The target is a carbonic anhydrase from Candidatus Levybacteria; its sequence, which may be one domain of the protein, is MSGKAKIGETFFTSVGCMDGRVQKAVGEYASLLFGAEYPDTITRAGLDGAFAKEDIDPEVYEAIKAMIFVSVDKHSSYGIIVHGHEECAGNPVAHDQHKKDIKKSVETIKKMVTGRNIEVRGVYVRLNPRIKIEVVI

The starting binder is a nanobody: QVQLVESGGGLVQAGGSLRLSCVVSGSGFDGAKLGWYRQAPGKQRELVAAILGGDIEVYVDSVKGRFTISKDNAKKTVYLQMNSLKPEDTADYFCNLTRLGGGYLNVWGQGTQVTVSS

Co-folded model of the target and the binder:
Amino acid sequence: MSGKAKIGETFFTSVGCMDGRVQKAVGEYASLLFGAEYPDTITRAGLDGAFAKEDIDPEVYEAIKAMIFVSVDKHSSYGIIVHGHEECAGNPVAHDQHKKDIKKSVETIKKMVTGRNIEVRGVYVRLNPRIKIEVVI
Amino acid sequence: QVQLVESGGGLVQAGGSLRLSCVVSGSGFDGAKLGWYRQAPGKQRELVAAILGGDIEVYVDSVKGRFTISKDNAKKTVYLQMNSLKPEDTADYFCNLTRLGGGYLNVWGQGTQVTVSS
């Protein structure tokens, strides 16, 4: 059974690493950016790296796609925020490479949702010395 | 009614510093997302920095390490400390207050001009 949005509920789609430290920060920013209250939170360890590859693992791609389309089609998502973060075990690369991976992941998701006319944006979350969002796109 | 008043803009040499202030009057400061945006001539208004719930700071890449957003809850004031200013930072700077829950608000100030000379 799909979870349909109730009247007055507003959603956005959050796609990124499962790291619990970043979810609140990304949600607060995306809520401001898209003007929507509820995050549909879709996670996989090191997602920004996994979706930046030229040949993405098909099982990973299809699983994330299915969840994105539930958010977009059933919850009428206002927009998609893609995120990666500092010191990510699933994508252990430098800051600049994370930002490149996030940009590529945004491109992948834009192609995935072609025809839905939905905005896709990207952020990088710093953890040190405290949690801070850096806007990528 | 909620009002935002910016101050602290002006003319400054490249490499210099300015501190912008935005005083919020009326109700709505508590629990709000507070941000600084800027608009250069002929360009769209863009986010510069924001301070969100849990005092989470957001910065665009072009200002990170140079600009710092902060707030004073007692004075209902949000600040933008701008260091190492560049001519590219020249713009009208606007304060925004946004709140989605507990009564929707999206309020803008009138802006304060920052001009950075080389």

Everything here is computed, not measured: models generate the structures, and the binding effects are predictions made by scoring those modelled interfaces.

What happens with aspartate in place of Glu57 in CDR2, arginine in place of Thr98 and isoleucine in place of Leu100, both in CDR3 (numbering runs straight along the chain)? This triple mutant is predicted to weaken binding greatly against the parent, the best design so far, which stays unchanged. In the parent, Glu57 makes a backbone hydrogen bond with target Ile133, Thr98 touches target Leu32, and Leu100 rests against target Ser31, Gly35 and Ala36. The mutant has no reliable modelled placement, so there are no new contacts to explain the drop. Bulky, charged arginine beside Leu32 may be part of it, but the three replacements cannot be separated.

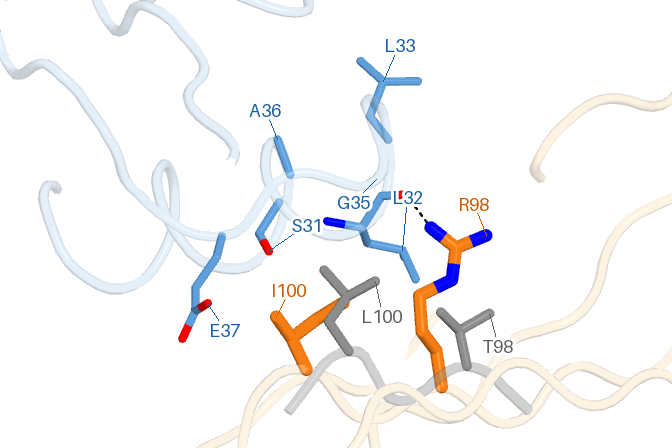
In gray, the parent's Leu100 and Thr98; in orange, the isoleucine and arginine replacing them; in blue, target residues including Leu32, Gly35 and Ala36. Dashes in these pictures mark polar contacts in a single prediction; the text counts only contacts that most of the models share.

Does the same region accept arginine in place of Glu57 together with phenylalanine in place of Leu100? The predicted effect is strongly negative, and the parent stays. Again the model settles on no dependable interface, so the contacts cannot say why. One possible reason is charge: the target strand facing Glu57 carries Arg130 and Lys132, which would tend to repel another arginine. Phenylalanine is also larger than leucine, and either replacement could be responsible.

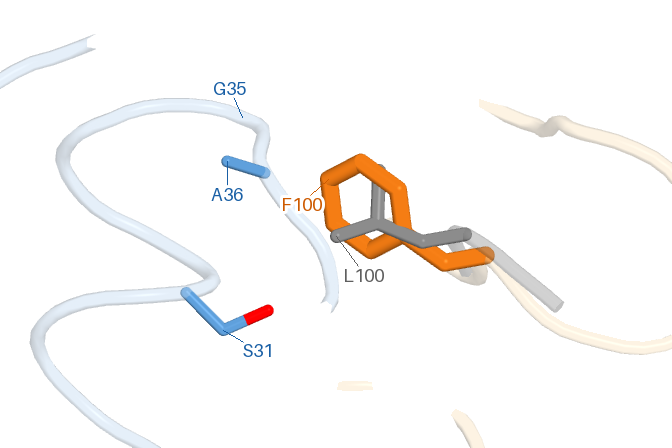
Phenylalanine in place of Leu100, laid onto the parent's pose near target Ser31, Gly35 and Ala36.

How does the parent respond to tyrosine in place of Lys33 in CDR1 and serine in place of Leu52 in CDR2? This mutant is expected to hurt binding, so neither replacement is kept. Lys33 forms a salt bridge with target Glu28 and touches Leu32; Tyr33 keeps Leu32 and reaches target Tyr29, but gives up the charge pairing. Leu52 lies against Glu28 and Tyr29, while Ser52 offers a hydrogen bond to Glu28 instead. The hydrogen bond from the backbone of Gly53 to Glu28 also disappears. The likely reason is that these new contacts do not make up for the lost salt bridge and greasy surface.

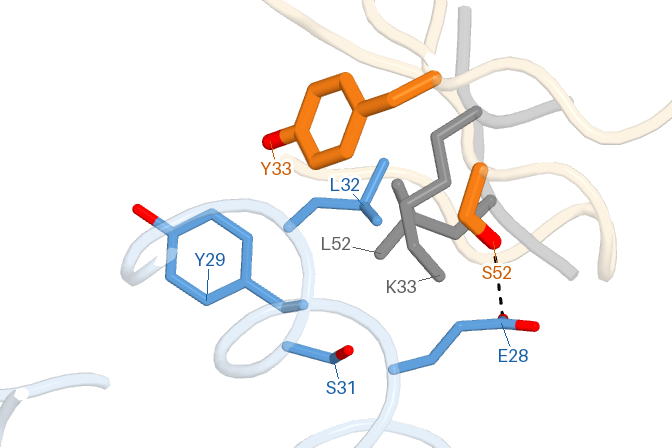
Tyrosine in place of Lys33 and serine in place of Leu52, beside target Glu28, Tyr29 and Leu32.

What do lysine in place of Gly53 and alanine in place of Tyr59, both in CDR2, do together? Their predicted effect is close to neutral, and the parent is retained. Lys53 lies against Glu28 but loses the backbone hydrogen bond that Gly53 makes there. Ala59 no longer touches target Lys132, yet its backbone still bonds with Ile133 and Val135. That surviving backbone pairing may be why so large a trim costs so little.

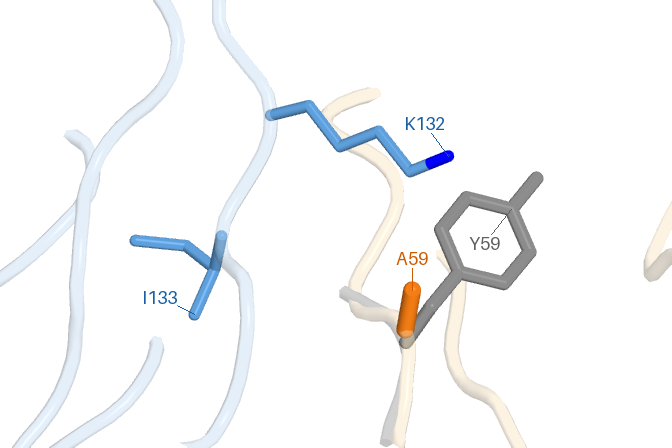
Alanine in place of Tyr59, near target Lys132 and Ile133.

And leucine in place of Gly53, phenylalanine in place of Tyr59 and glycine in place of Leu100? Little change is predicted here either, and the parent carries on. Leu53 trades a backbone hydrogen bond for side-chain contact with Glu28. Phe59 keeps every listed contact of Tyr59, so the hydroxyl does no visible work. Gly100 has no lasting contact with the target, and Lys33 gains a hydrogen bond to the backbone of Glu28. Gains and losses may offset one another, though the contacts cannot prove it.

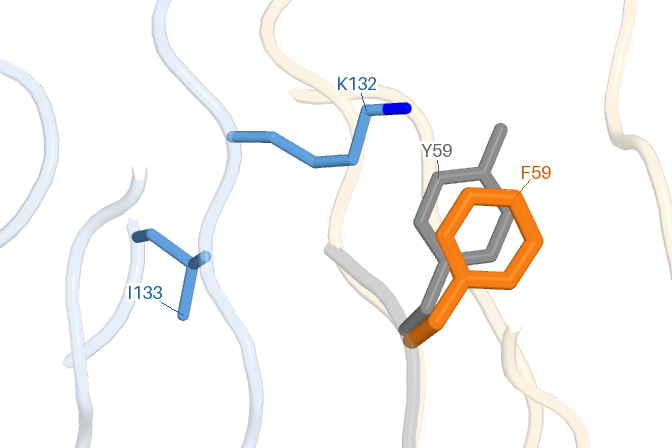
Phenylalanine in place of Tyr59, near target Lys132 and Ile133.

What if methionine stands in place of Lys33 and isoleucine in place of Leu100? This pair is predicted to strengthen binding, and both replacements pass into the new parent. Met33 gives up the salt bridge with Glu28 but stays against Leu32. Ile100 drops Ser31, keeps Gly35 and Ala36, and adds target Glu37. Elsewhere, the backbone of Gly54 now bonds to Glu28, and Ile56 touches target Ile131. An uncharged side chain plausibly suits Leu32 better than lysine does, but the pair shares the credit.

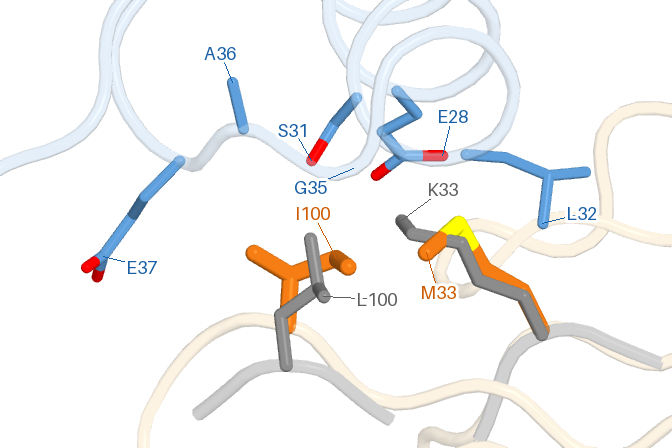
Methionine in place of Lys33 and isoleucine in place of Leu100, with target Glu28, Leu32, Gly35 and Glu37 among the residues drawn.

Can two glycines be replaced, with serine in place of Gly54 in CDR2 and arginine in place of Gly101 in CDR3? The predicted effect is positive, and both join the parent. Ser54 keeps the backbone hydrogen bond to Glu28 and adds one from its side chain. Arg101 finds no stable partner, where Gly101 had only a marginal contact with Glu37. Met33 now also reaches Tyr29, Ile56 reaches Ile133 and Ile100 reaches Leu32, while Tyr59 loses Lys132 and Ile100 loses Ala36. The polar serine beside an acidic residue is the clearest likely contributor, though not an isolated one.

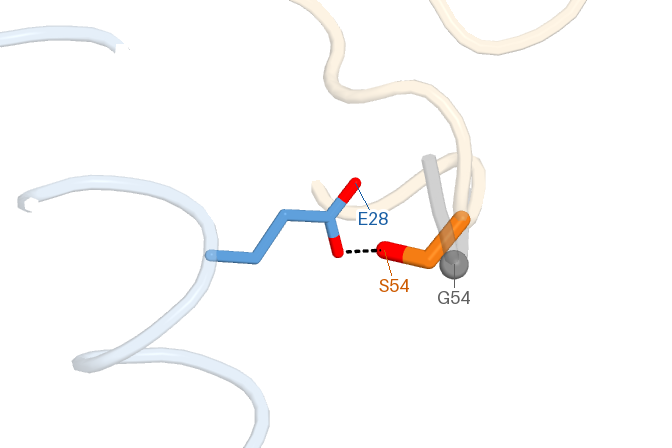
Serine in place of Gly54, next to target Glu28.

How about tyrosine in place of Leu52 and threonine in place of Asp55, both in CDR2? This mutant is expected to hurt binding badly, and the parent holds. Leu52 sits against Glu28 and Tyr29, while Asp55 has no steady contact. The mutant's modelled interface is too uncertain to read. Tyrosine may simply be too large for leucine's place, but the threonine cannot be ruled out as a cause.

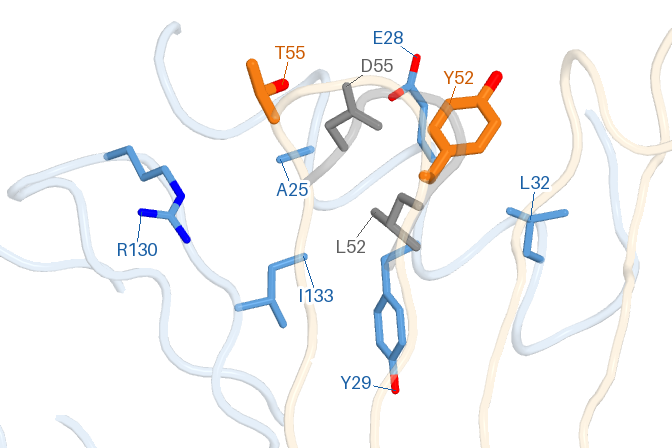
Tyrosine in place of Leu52 and threonine in place of Asp55, with target residues including Glu28, Tyr29 and Ile133.

Would histidine in place of Leu52 and methionine in place of Ile100 fare differently? A large loss of binding is predicted, so both are dropped. His52 does make contacts: a hydrogen bond to Glu28, and touches on Glu28 and Leu32. It loses Tyr29, however, and the hydrogen bonds from Gly53 and Ser54 to Glu28 vanish. Met100 lies against Gly35, Ala36 and Glu37 but leaves Leu32. The probable cost is that one new polar contact at Glu28 comes with the loss of several others.

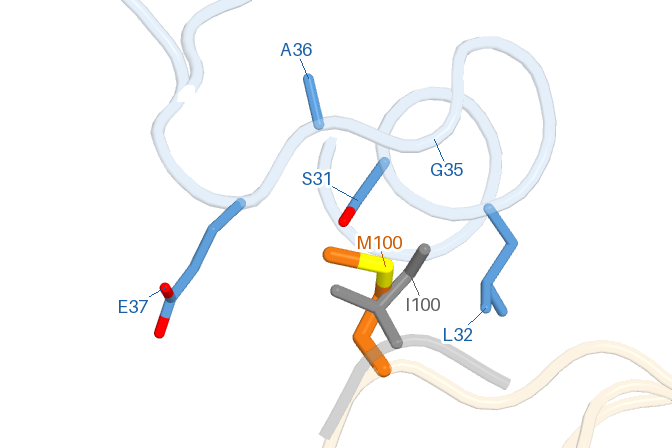
Methionine in place of Ile100, near target Leu32, Gly35, Ala36 and Glu37.

What follows from three CDR3 replacements: lysine in place of Arg101, proline in place of Gly103 and glutamate in place of Tyr104? Together they are predicted to strengthen binding, and all three enter the parent. Lys101 forms a salt bridge with Glu37, where Arg101 had no stable contact. Neither Gly103 nor Pro103 holds on to the target, and Tyr104's slight contact with Gly35 is gone in Glu104. The new pairing of opposite charges is the likeliest visible reason; what the other two contribute is unclear.

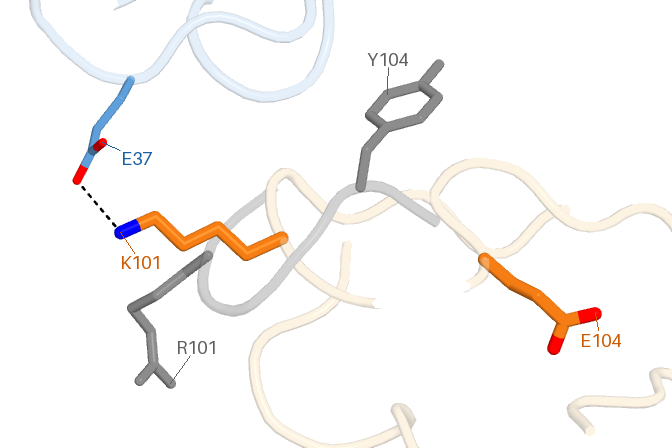
Lysine in place of Arg101 and glutamate in place of Tyr104, with the old binder laid onto the new pose beside target Glu37.

Next, can CDR2 take glycine in place of Leu52, asparagine in place of Gly53 and leucine in place of Tyr59? The predicted effect is strongly negative, and the parent remains. Gly52 is left with only a faint contact with Glu28, and Tyr29 is lost. Asn53 preserves the backbone hydrogen bond to Glu28, and Leu59 preserves those with Ile133 and Val135. Glu57 even gains a salt bridge with Lys132, while Thr98 leaves Leu32. The missing side chain at 52 is the most visible loss, so it is a reasonable suspect.

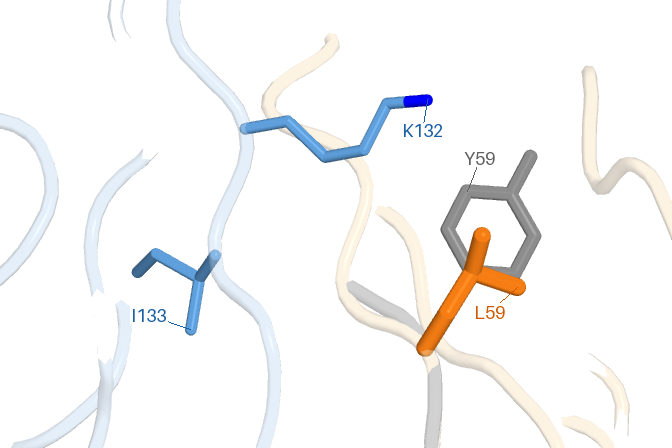
Leucine in place of Tyr59, near target Lys132 and Ile133.

What about serine in place of Gly53, isoleucine in place of Thr98 and proline in place of Ile100? Binding is predicted to weaken greatly, and nothing is carried forward. Ser53 keeps the backbone hydrogen bond to Glu28 and adds a side-chain one. Ile98 still touches Leu32. Pro100 also touches Leu32 but loses Gly35 and Glu37, which suggests that position 100 is where this mutant suffers, though the trio is not separated.

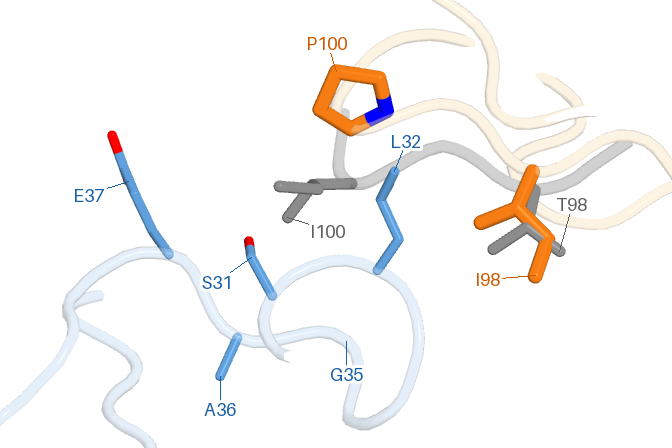
Proline in place of Ile100 and isoleucine in place of Thr98, near target Leu32, Gly35 and Glu37.

Does restoring two original residues, lysine in place of Met33 and glycine in place of Ser54, matter in the current parent? It is expected to hurt, and by a wide margin, so Met33 and Ser54 stay. Lys33 regains its salt bridge with Glu28 and keeps Leu32, but loses Tyr29. Gly54 has no steady contact, so both of Ser54's hydrogen bonds to Glu28 go, as does the one from Gly53. Ile56 also leaves Ile133. One regained charge pair apparently does not cover these losses.

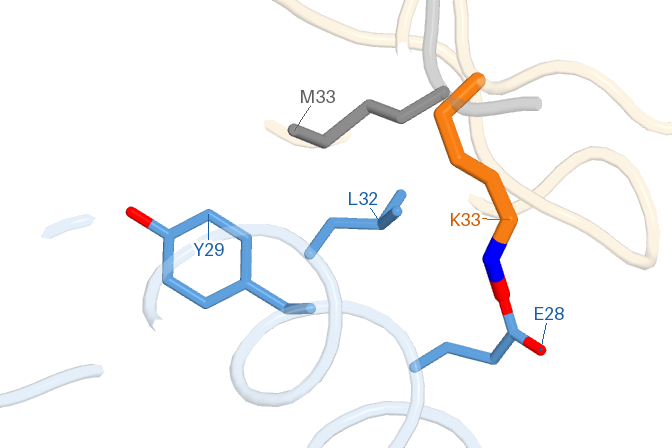
Lysine in place of Met33, near target Glu28, Tyr29 and Leu32.

What does proline in place of Gly53 do by itself? This single replacement is predicted to strengthen binding, and it becomes part of the parent. Gly53's backbone hydrogen bond to Glu28 is lost, but Pro53 lies against both Glu28 and Leu32. Thr98's contact with Leu32 fades. The likely gain is nonpolar surface where glycine has no side chain, and here the credit belongs to one change.

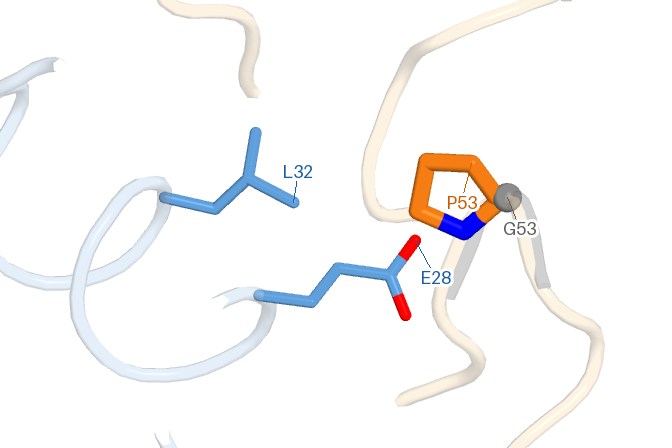
Proline in place of Gly53, beside target Glu28 and Leu32.

Could isoleucine in place of Pro53, with glycine in place of Ser54, do the same job? The predicted effect is strongly negative, and the parent is kept. Ile53 makes a backbone hydrogen bond to Glu28 but loses proline's contacts with Glu28 and Leu32. Gly54 retains its backbone bond to Glu28 without the side-chain one. Met33 leaves Tyr29, and Ile100 leaves Leu32 and Gly35. A greasy side chain at 53 is evidently not enough here, though the loss of serine may weigh as much.

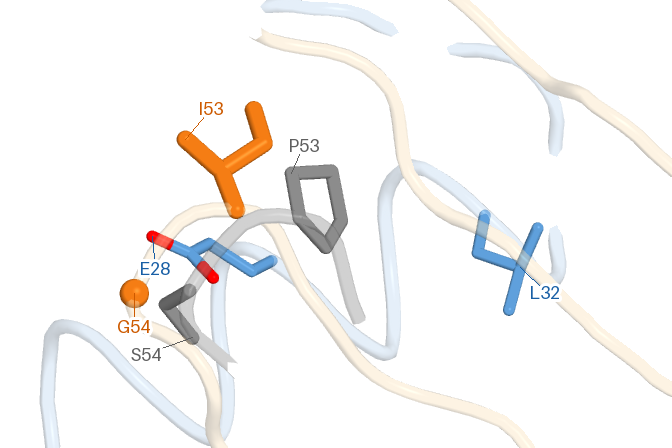
Isoleucine in place of Pro53 and glycine in place of Ser54, near target Glu28 and Leu32.

Finally, how do arginine in place of Tyr59 and tyrosine in place of Thr98 fare? They are predicted to weaken binding greatly, so the parent stands. Arg59 keeps the backbone bonds with Ile133 and Val135 and forms a salt bridge with target Glu134, but it also sits near the positive charge of Lys132. Tyr98 touches Leu32 and Gly35. Meanwhile, Glu57 loses its salt bridge with Arg130. Repulsion from Lys132 and that lost pairing may explain part of the fall.

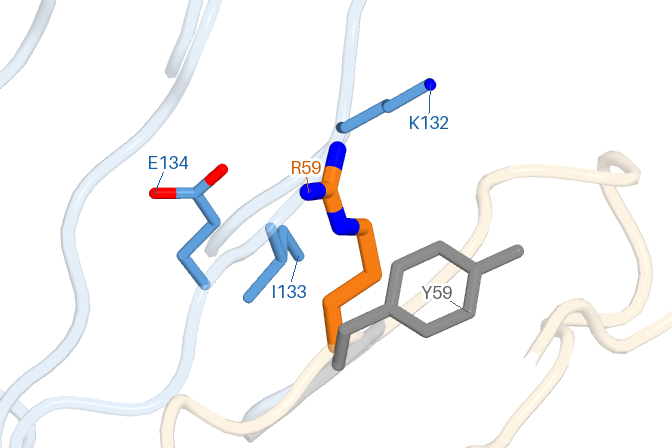
Arginine in place of Tyr59, near target Lys132, Ile133 and Glu134.

The best design carries Met33, Pro53, Ser54, Ile100, Lys101, Pro103 and Glu104, and is predicted to bind far more strongly than the start: QVQLVESGGGLVQAGGSLRLSCVVSGSGFDGAMLGWYRQAPGKQRELVAAILPSDIEVYVDSVKGRFTISKDNAKKTVYLQMNSLKPEDTADYFCNLTRIKGPELNVWGQGTQVTVSS

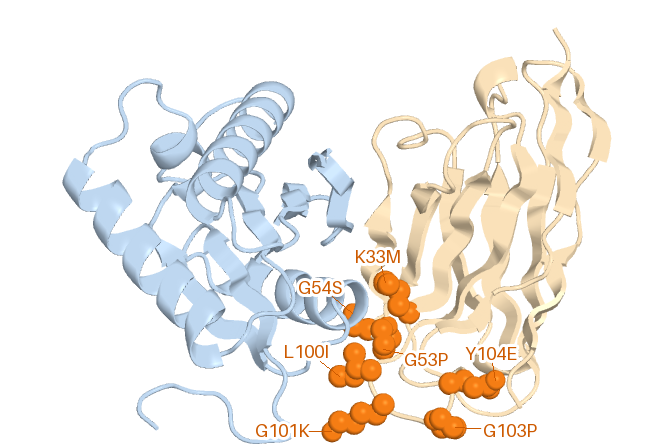
The whole final complex, with the target in pale blue, the binder in pale orange and the side chains that differ from the start as orange spheres.

What does this target want from a binder? The predictions favor a nonpolar patch facing Tyr29 and Leu32, with polar support at Glu28. Leucine at 52 looks worth keeping: serine, tyrosine, histidine and glycine all appear in weaker mutants, though always with other changes. Methionine at 33 is favored over lysine, again only in combination. Proline at 53 has the firmest support, since it was tested alone. Serine at 54 suits Glu28, and both mutants that return it to glycine are predicted to be much weaker.

Along the target strand from Arg130 to Val135, the backbone bonds of residues 57 and 59 run through the interface. Glutamate at 57 fits the positive charges there; aspartate and arginine both appear in failing combinations. At 59, alanine and phenylalanine are tolerated in the original setting, while leucine and arginine appear in much weaker mutants, so added positive charge is best avoided.

In CDR3, the predictions favor isoleucine at 100 and lysine at 101, the latter to pair with Glu37. Phenylalanine, methionine and proline at 100 all accompany large losses, although glycine there once made little difference. Threonine at 98 is the safer choice over arginine, isoleucine or tyrosine, none of which was tested alone.